# Side-chain swaps in a minibinder against a Myroides four helix bundle protein

The target was a four helix bundle protein from Myroides: MSFVSVYQRDAMLIKSLELKLTIYKLTLENFKEDHLGAIAKMREISGMISLYIGLGLKSQIEEDFVCYLDDISNCCMTLEKQILLCGQLGFLINEDIVSLLDLKNIIFDFVGKQLFESRTANYYRLLHYRFT

The starting binder was a 63-residue minibinder with two helices: MKKEEILARIERLIELYARIIKKAKELDKNKKEDDPETSRRIQELVDRAYEIADIINELLDSL

A model of the two together, with the target as the first chain:
């Protein structure tokens, strides 16, 4: 069973766009100093998150949305590493790091809940078919 | 377009997206069973919202 209503998925897209926007705002002045590409990678991963959510919203098949949930979860884990790296390189102050991780965790926790519920629902459906 | 103008446009588009989804939700809440005209209107609103999200991403990528 899908536990994601259309409107909850749209709310998550809005949150991912806010995350991407915040990353761009916080890194505008330091971007030309990004000789190692750490800011560029952080921006890229945040774009992948919103891309996968958007692709899931356009999907007509719930199974396709669940596949995108795995991709989003992996991007969130990678984004956390990049946020911390940008902090270590001096591109983000601690207040900004906390703000970005808080935004990312709203998405990460939602996706994790949806994955858990989807896997539980699929397991129950498989057990049902085996014993009917 | 200057970067600050692009950021302001993105913020307005995010607000527009939210208003469109809210309207679609209101129509869905008030929809009578088996109401294909309202269902078509809801889908048109959702499709427009997705177009706005695509524009937001394009603007962000232009920064």
């Amino acid at each position: 069973m899908s536990f994601v209503s259309v409107y909850q998925r749209d709310a998550m897209l809005i949150k991912s766009l806010e995350l991407k926007l915040t990353i761009y705002k916080l890194t505008l002045e330091n971007f030309k100093e990004d000789h190692l590409g750490a800011i560029a990678k952080m921006r890229e991963i945040s774009g992948m998150i919103s891309l996968y959510i958007g692709l899931g919203l356009k999907s007509q098949i719930e199974e396709d949305f669940v596949c995108y949930l795995d991709d989003i979860s992996n991007c969130c884990m990678t984004l956390e590493k990049q946020i911390l790296l940008c902090g270590q390189l001096g591109f983000l102050i601690n207040e900004d790091i906390v703000s970005l991780l808080d935004l990312k965790n709203i998405i990460f926790d939602f996706v994790g809940k949806q994955l858990f519920e989807s896997r539980t629902a699929n397991y129950y459906r498989l057990l049902h078919y085996r014993f009917t | 377009m200057k970067k600050e103008e692009i950021l302001a446009r993105i913020e307005r588009l995010i607000e527009l997206y939210a208003r469109i989804i809210k309207k679609a939700k209101e129509l869905d809440k008030n929809k009578k069973e088996d109401d294909p005209e309202t269902s078509r209107r809801i889908q048109e609103l959702v499709d427009r919202a997705y177009e706005i999200a695509d524009i937001i991403n394009e603007l962000l990528d232009s920064l």

The site lay on the target's helices, where nonpolar and aromatic residues such as F3, Y7, L13, I14, L17, L21, Y24 and L28 were interspersed with the charged D10, E18, K20, K25 and K58. All structures and binding outcomes here were computed, and none was measured. Each design was made from the best one so far, called the reference, and compared with it. Swaps always refer to the binder.

1. The first design combined K3R in helix 1 with D54E and N57Q in helix 2, and its predicted binding was on par with that of the start. Each swap preserved charge or polarity. Neither binder could be placed reliably on the target, so there were no contacts to compare, and the start remained the reference.

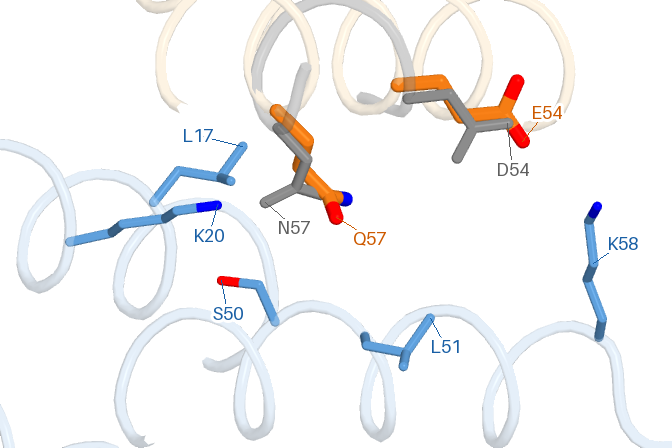
N57Q and D54E are shown with target K20, S50 and K58, with old side chains in gray, new ones in orange and target residues in blue. These views use one predicted model apiece and draw its polar contacts as dashes; the description keeps to bonds found in a majority of the models.

2. Once Y50F was in helix 2, predicted affinity was essentially unchanged. The swap removed a hydroxyl and retained the aromatic ring. The binder's position stayed uncertain, and the swap was not kept.

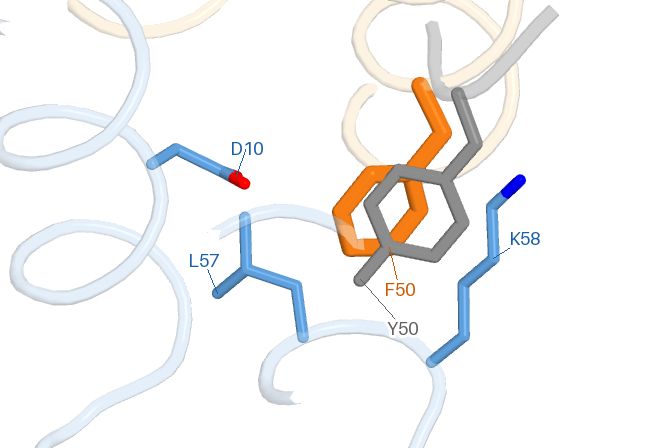
Y50F is shown with target D10, L57 and K58.

3. Modelled binding after D54L and L63M remained comparable. Helix 2 traded an acid for a nonpolar side chain, and the terminal residue became more flexible. No dependable binding arrangement emerged, and the reference stood.

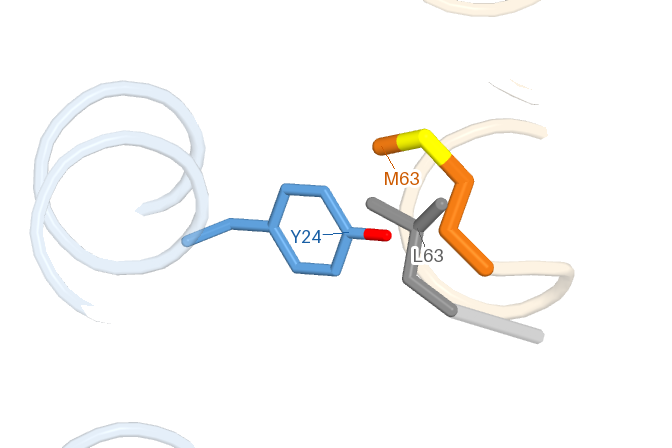
L63M is shown with target Y24.

4. The E11Y design was predicted to bind more weakly than the reference and was dropped. A bulky ring replaced a negative charge on helix 1, but without a trustworthy placement, no contact could explain the loss.

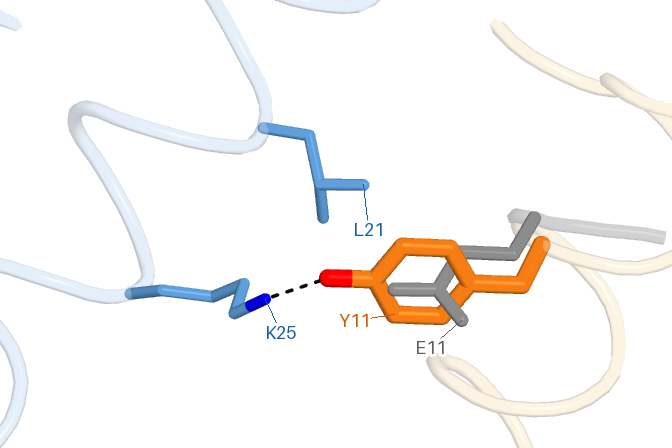
E11Y is shown with target L21 and K25.

5. With L63I at the end of the chain, expected affinity stayed about the same. Moving the side chain's branch nearer the backbone left the docking unresolved, and leucine was retained.

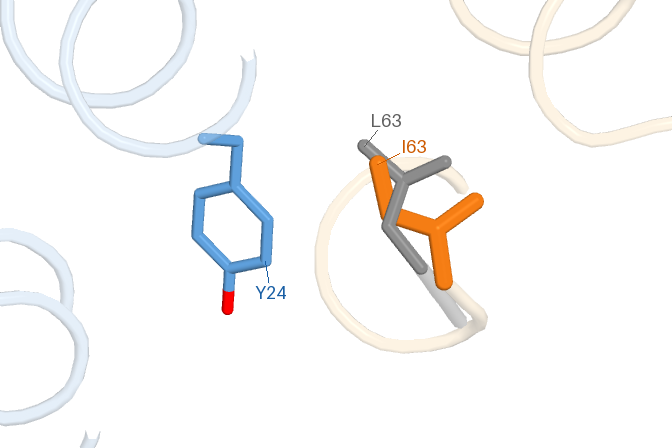
L63I is shown with target Y24.

6. Computed binding after Y50M was similar to that of the reference. Like phenylalanine, the flexible, nonpolar methionine gave the binder no definite seat on the target, and it was not carried forward.

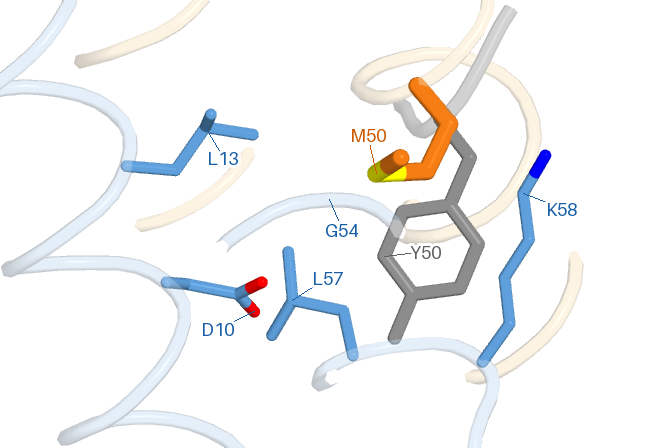
Y50M is shown with target D10, L13, L57 and K58.

7. For the design carrying I10M, K25L and I56H, predicted binding was weaker. It replaced two isoleucines, one with a polar ring, and removed a charge from helix 1. The complex was too uncertain to show which change mattered, and all three were discarded.

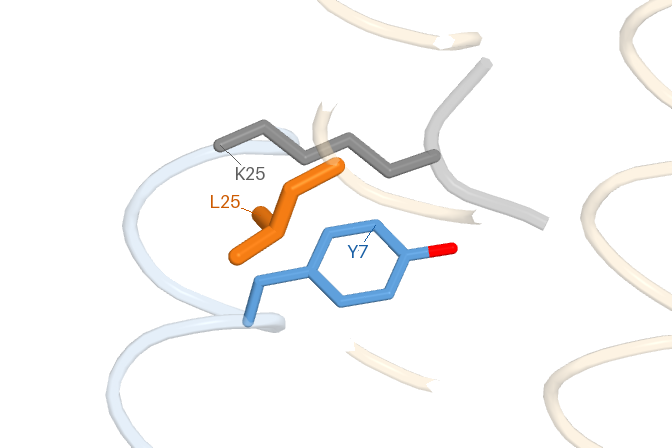
K25L is shown with target Y7.

8. Once D28N was in helix 1, modelled affinity was about the same. This binder could be placed on the target, with the neutral N28 against the ring of target F3. A better-defined position did not amount to a predicted gain, however, and the start remained the reference.

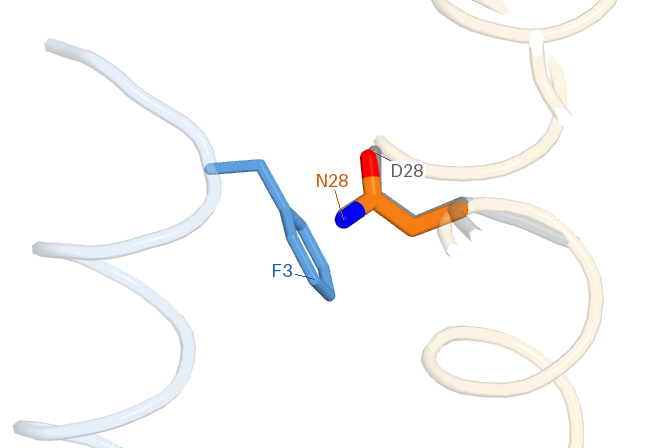
D28N is shown with target F3, with the old binder laid onto the new pose.

9. Predicted binding deteriorated after D61Y and L63E. Together they shifted an acid from helix 2 to the chain's end, added a ring and removed a leucine. There were no reliable contacts to account for the result, and neither swap was kept.

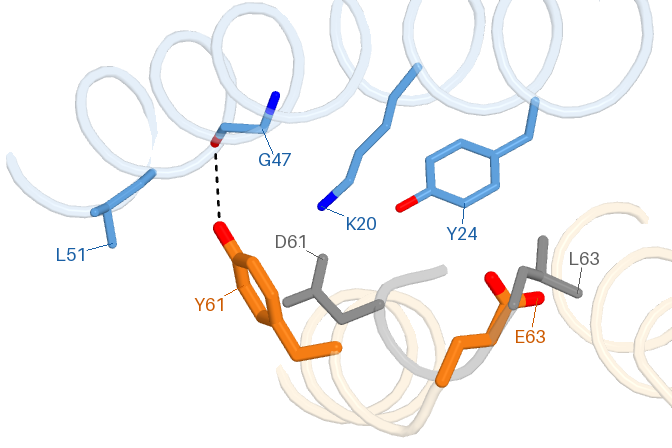
D61Y and L63E are shown with target K20, Y24, G47 and L51.

10. The design with K22A and Y50R was predicted to bind far more strongly, and it became the reference. The binder now had a defined position, in which R50 on helix 2 formed a salt bridge with target D10 and lay against target L57. Arginine suits such a spot because its charged tip can pair with an acid while its long stem covers a nonpolar neighbor. A22 on helix 1 made no consistent target contact. Since phenylalanine and methionine at position 50 had changed little, the positive charge was the likelier cause, although neither swap was tested alone.

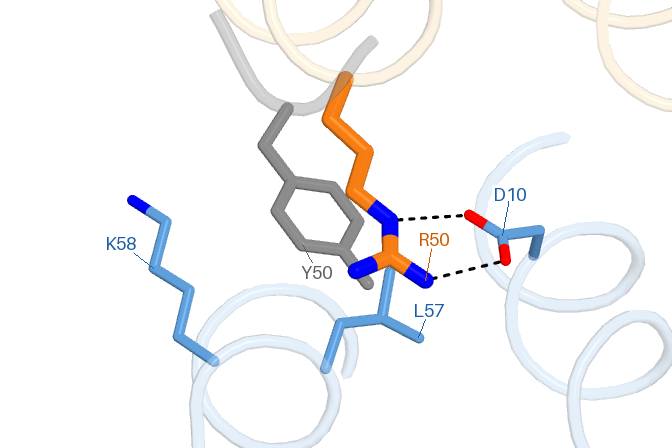
Y50R is shown with target D10, L57 and K58.

11. With I14Y and D28E in helix 1, expected affinity was far lower. Binder I14 had rested against target L17, E18 and L21. The tyrosine instead touched target I14 and E18 and hydrogen bonded to the backbone of L17 and E18. E28 still met target F3 but lost the packing and hydrogen bond that D28 had made with target Y7. Helix 2 gained contacts with target F3 and L13, while helix 1 lost others, including the hydrogen bond from Y17 to target D10. The larger side chains may have shifted helix 1 out of its seat, and both were dropped.

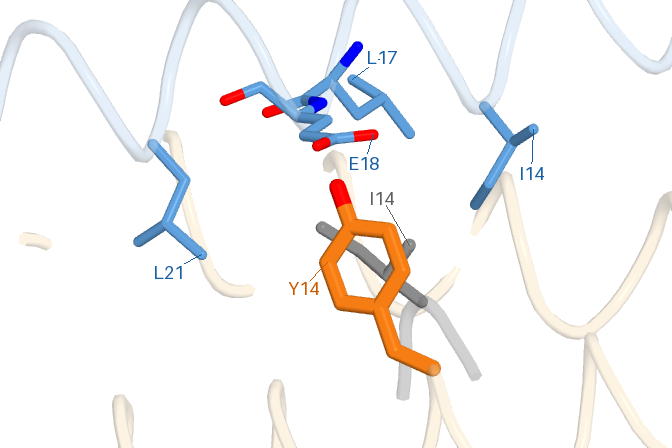
I14Y is shown with target I14, L17, E18 and L21.

12. Modelled binding after Y17M, V46I and N57H remained comparable. On helix 1, M17 retained the contacts with target L13, I14 and L17 but gave up tyrosine's hydrogen bond to D10. On helix 2, I46 pressed against target F3 and Y7, where valine had only grazed Y7. H57 exchanged a hydrogen bond with target K20 for packing against target L17 and S50. The added packing may have offset the lost hydrogen bonds, and the reference stood.

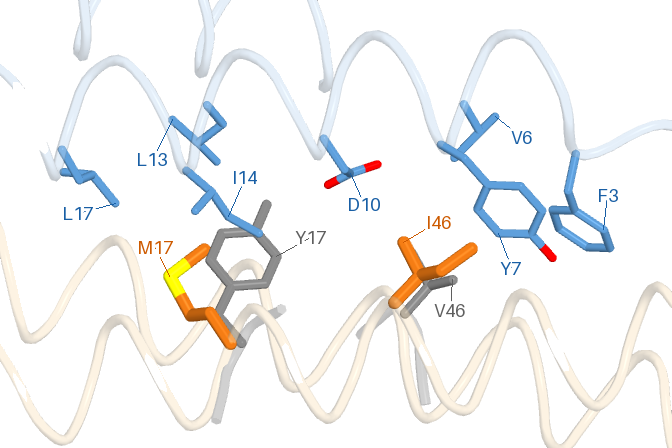
Y17M and V46I are shown with target F3, Y7, D10, L13, I14 and L17.

13. The I10A design had stronger predicted binding and became the reference. The isoleucine on helix 1 had leaned on target L21, which alanine scarcely reached. In return, binder L7 gained contact with target L21 and L28, and binder E4 with target L28. Removing bulk probably let the start of helix 1 settle closer to the target, so a residue that made a contact may also have been obstructing its neighbors.

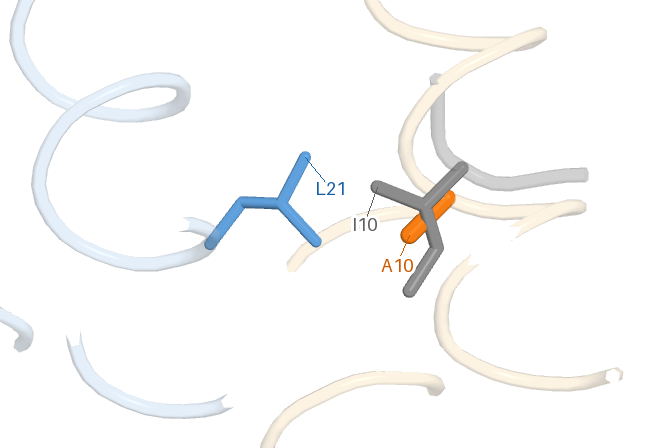
I10A is shown with target L21.

14. Once A10L, D61S and L63M were in the sequence, computed affinity fell sharply. L10 restored packing against target L21, while binder E4 and L7 lost target L28, consistent with bulk at position 10 holding the helices apart. On helix 2, S61 offered no lasting contact in place of the salt bridge from D61 to target K20, and the hydrogen bond from binder N57 to that lysine also disappeared. M63 lay against target Y24 as leucine had. The first two swaps therefore seemed the likelier causes, but their effects were not separated. None was kept.

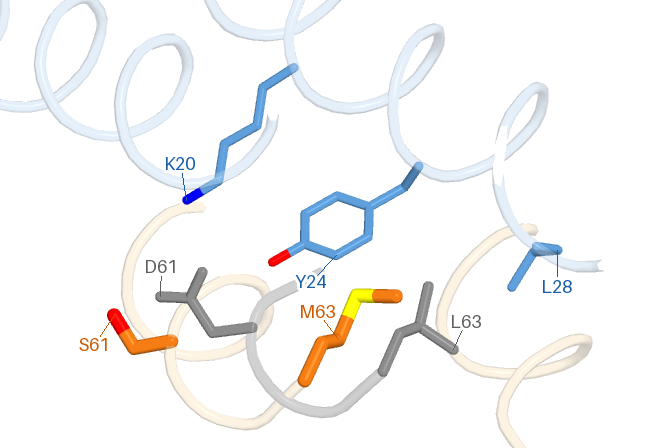
L63M and D61S are shown with target K20, Y24 and L28.

15. Predicted binding improved after A18K, I21M and I56V, and all three entered the reference. On helix 1, A18 had only brushed target I14, whereas K18 lay along it and formed a salt bridge with target E18. M21 retained isoleucine's contact with target D10 and also reached Y7. On helix 2, the smaller V56 still touched target L17. Binder A24 and K25 gained contact with target F3, although binder D28 lost its hold on Y7 and binder E15 came near the like charge of target E18. The longer reach at positions 18 and 21 plausibly outweighed those costs, but no single swap could be credited.

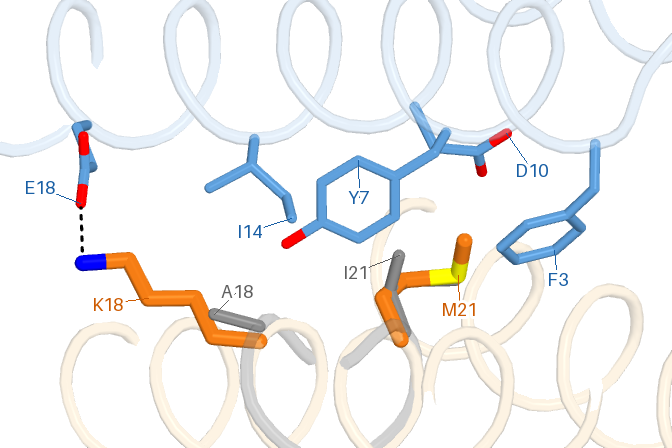
I21M and A18K are shown with target F3, Y7, D10, I14 and E18.

16. For the L60K design, modelled binding was far weaker than that of the reference. L60 on helix 2 had nestled against target K20, L21 and Y24. Lysine touched target L17 and K20 instead, and binder K3, E4 and L7 all lost target L28. A positive charge probably fitted poorly in this largely nonpolar patch beside another lysine, and the disturbance seemed to spread to helix 1. Leucine stayed.

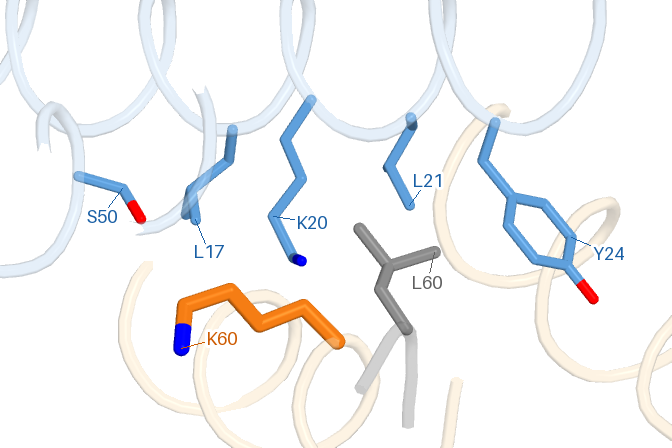
L60K is shown with target L17, K20, L21 and Y24.

17. With E4T and I14M in helix 1, predicted affinity was much lower. The shorter T4 hardly reached target L28, against which E4 had packed. M14 retained isoleucine's contacts with target L17, E18 and L21 and added target I14. Nearby, binder Y17 gained a hydrogen bond to the backbone of target D10 but lost its packing against target L13 and L17. Lost packing may have mattered more than the new contacts or the easing of the like-charge pairing between binder E15 and target E18. Either swap could have been responsible, and both were dropped.

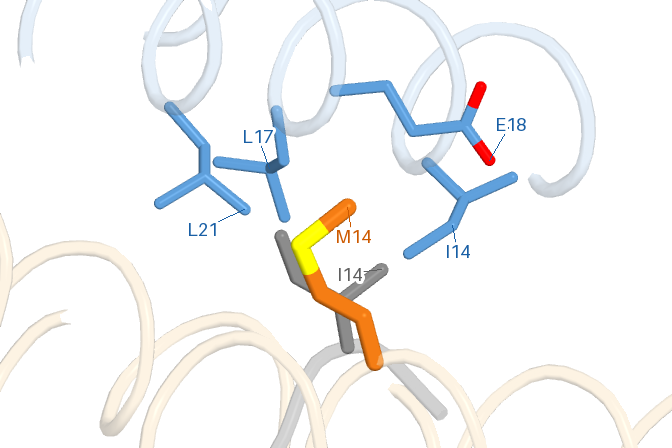
I14M is shown with target I14, L17, E18 and L21.

The best design overall was design 15, which carried I10A, A18K, I21M, K22A, Y50R and I56V and had a confidently modelled interface. It was predicted to bind far more strongly than the start, and its sequence was: MKKEEILARAERLIELYKRIMAKAKELDKNKKEDDPETSRRIQELVDRAREIADIVNELLDSL

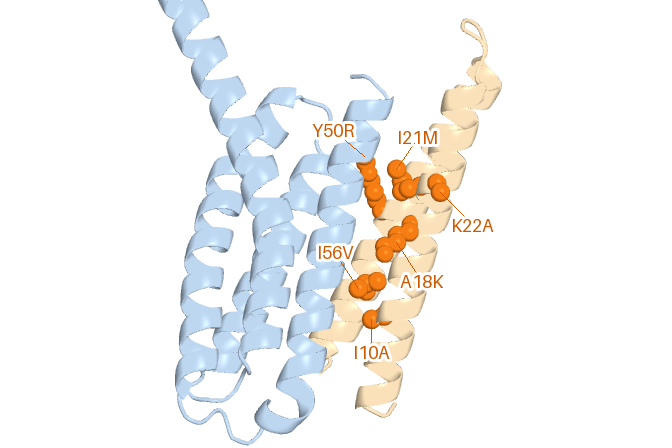
The final complex is shown with the target in pale blue, the binder in pale orange and the side chains that differ from the start as orange spheres.

Against this target, the predictions favored a binder that covered the nonpolar stripe formed by target L13, I14, L17, L21, Y24 and L28. Binder L7, I14, Y17, V56, L60 and L63 supplied most of that cover, and a small residue at position 10 appeared to let helix 1 approach closely. At the other end, binder M21, A24 and K25 met the aromatic patch of target F3 and Y7.

Around the stripe, the predictions favored complementary charges. Binder R50 paired with target D10 and binder K18 with target E18, each also packing against a nonpolar neighbor. The binder's acids E11, D54 and D61 paired with target K25, K58 and K20, respectively.

The clearest changes to avoid were lysine at position 60 and tyrosine at position 11, each predicted to weaken binding on its own, along with bulk at position 10. Replacing binder I14 with tyrosine or methionine, or removing the acid at position 61, also looked unfavorable, though those swaps were only tried alongside others.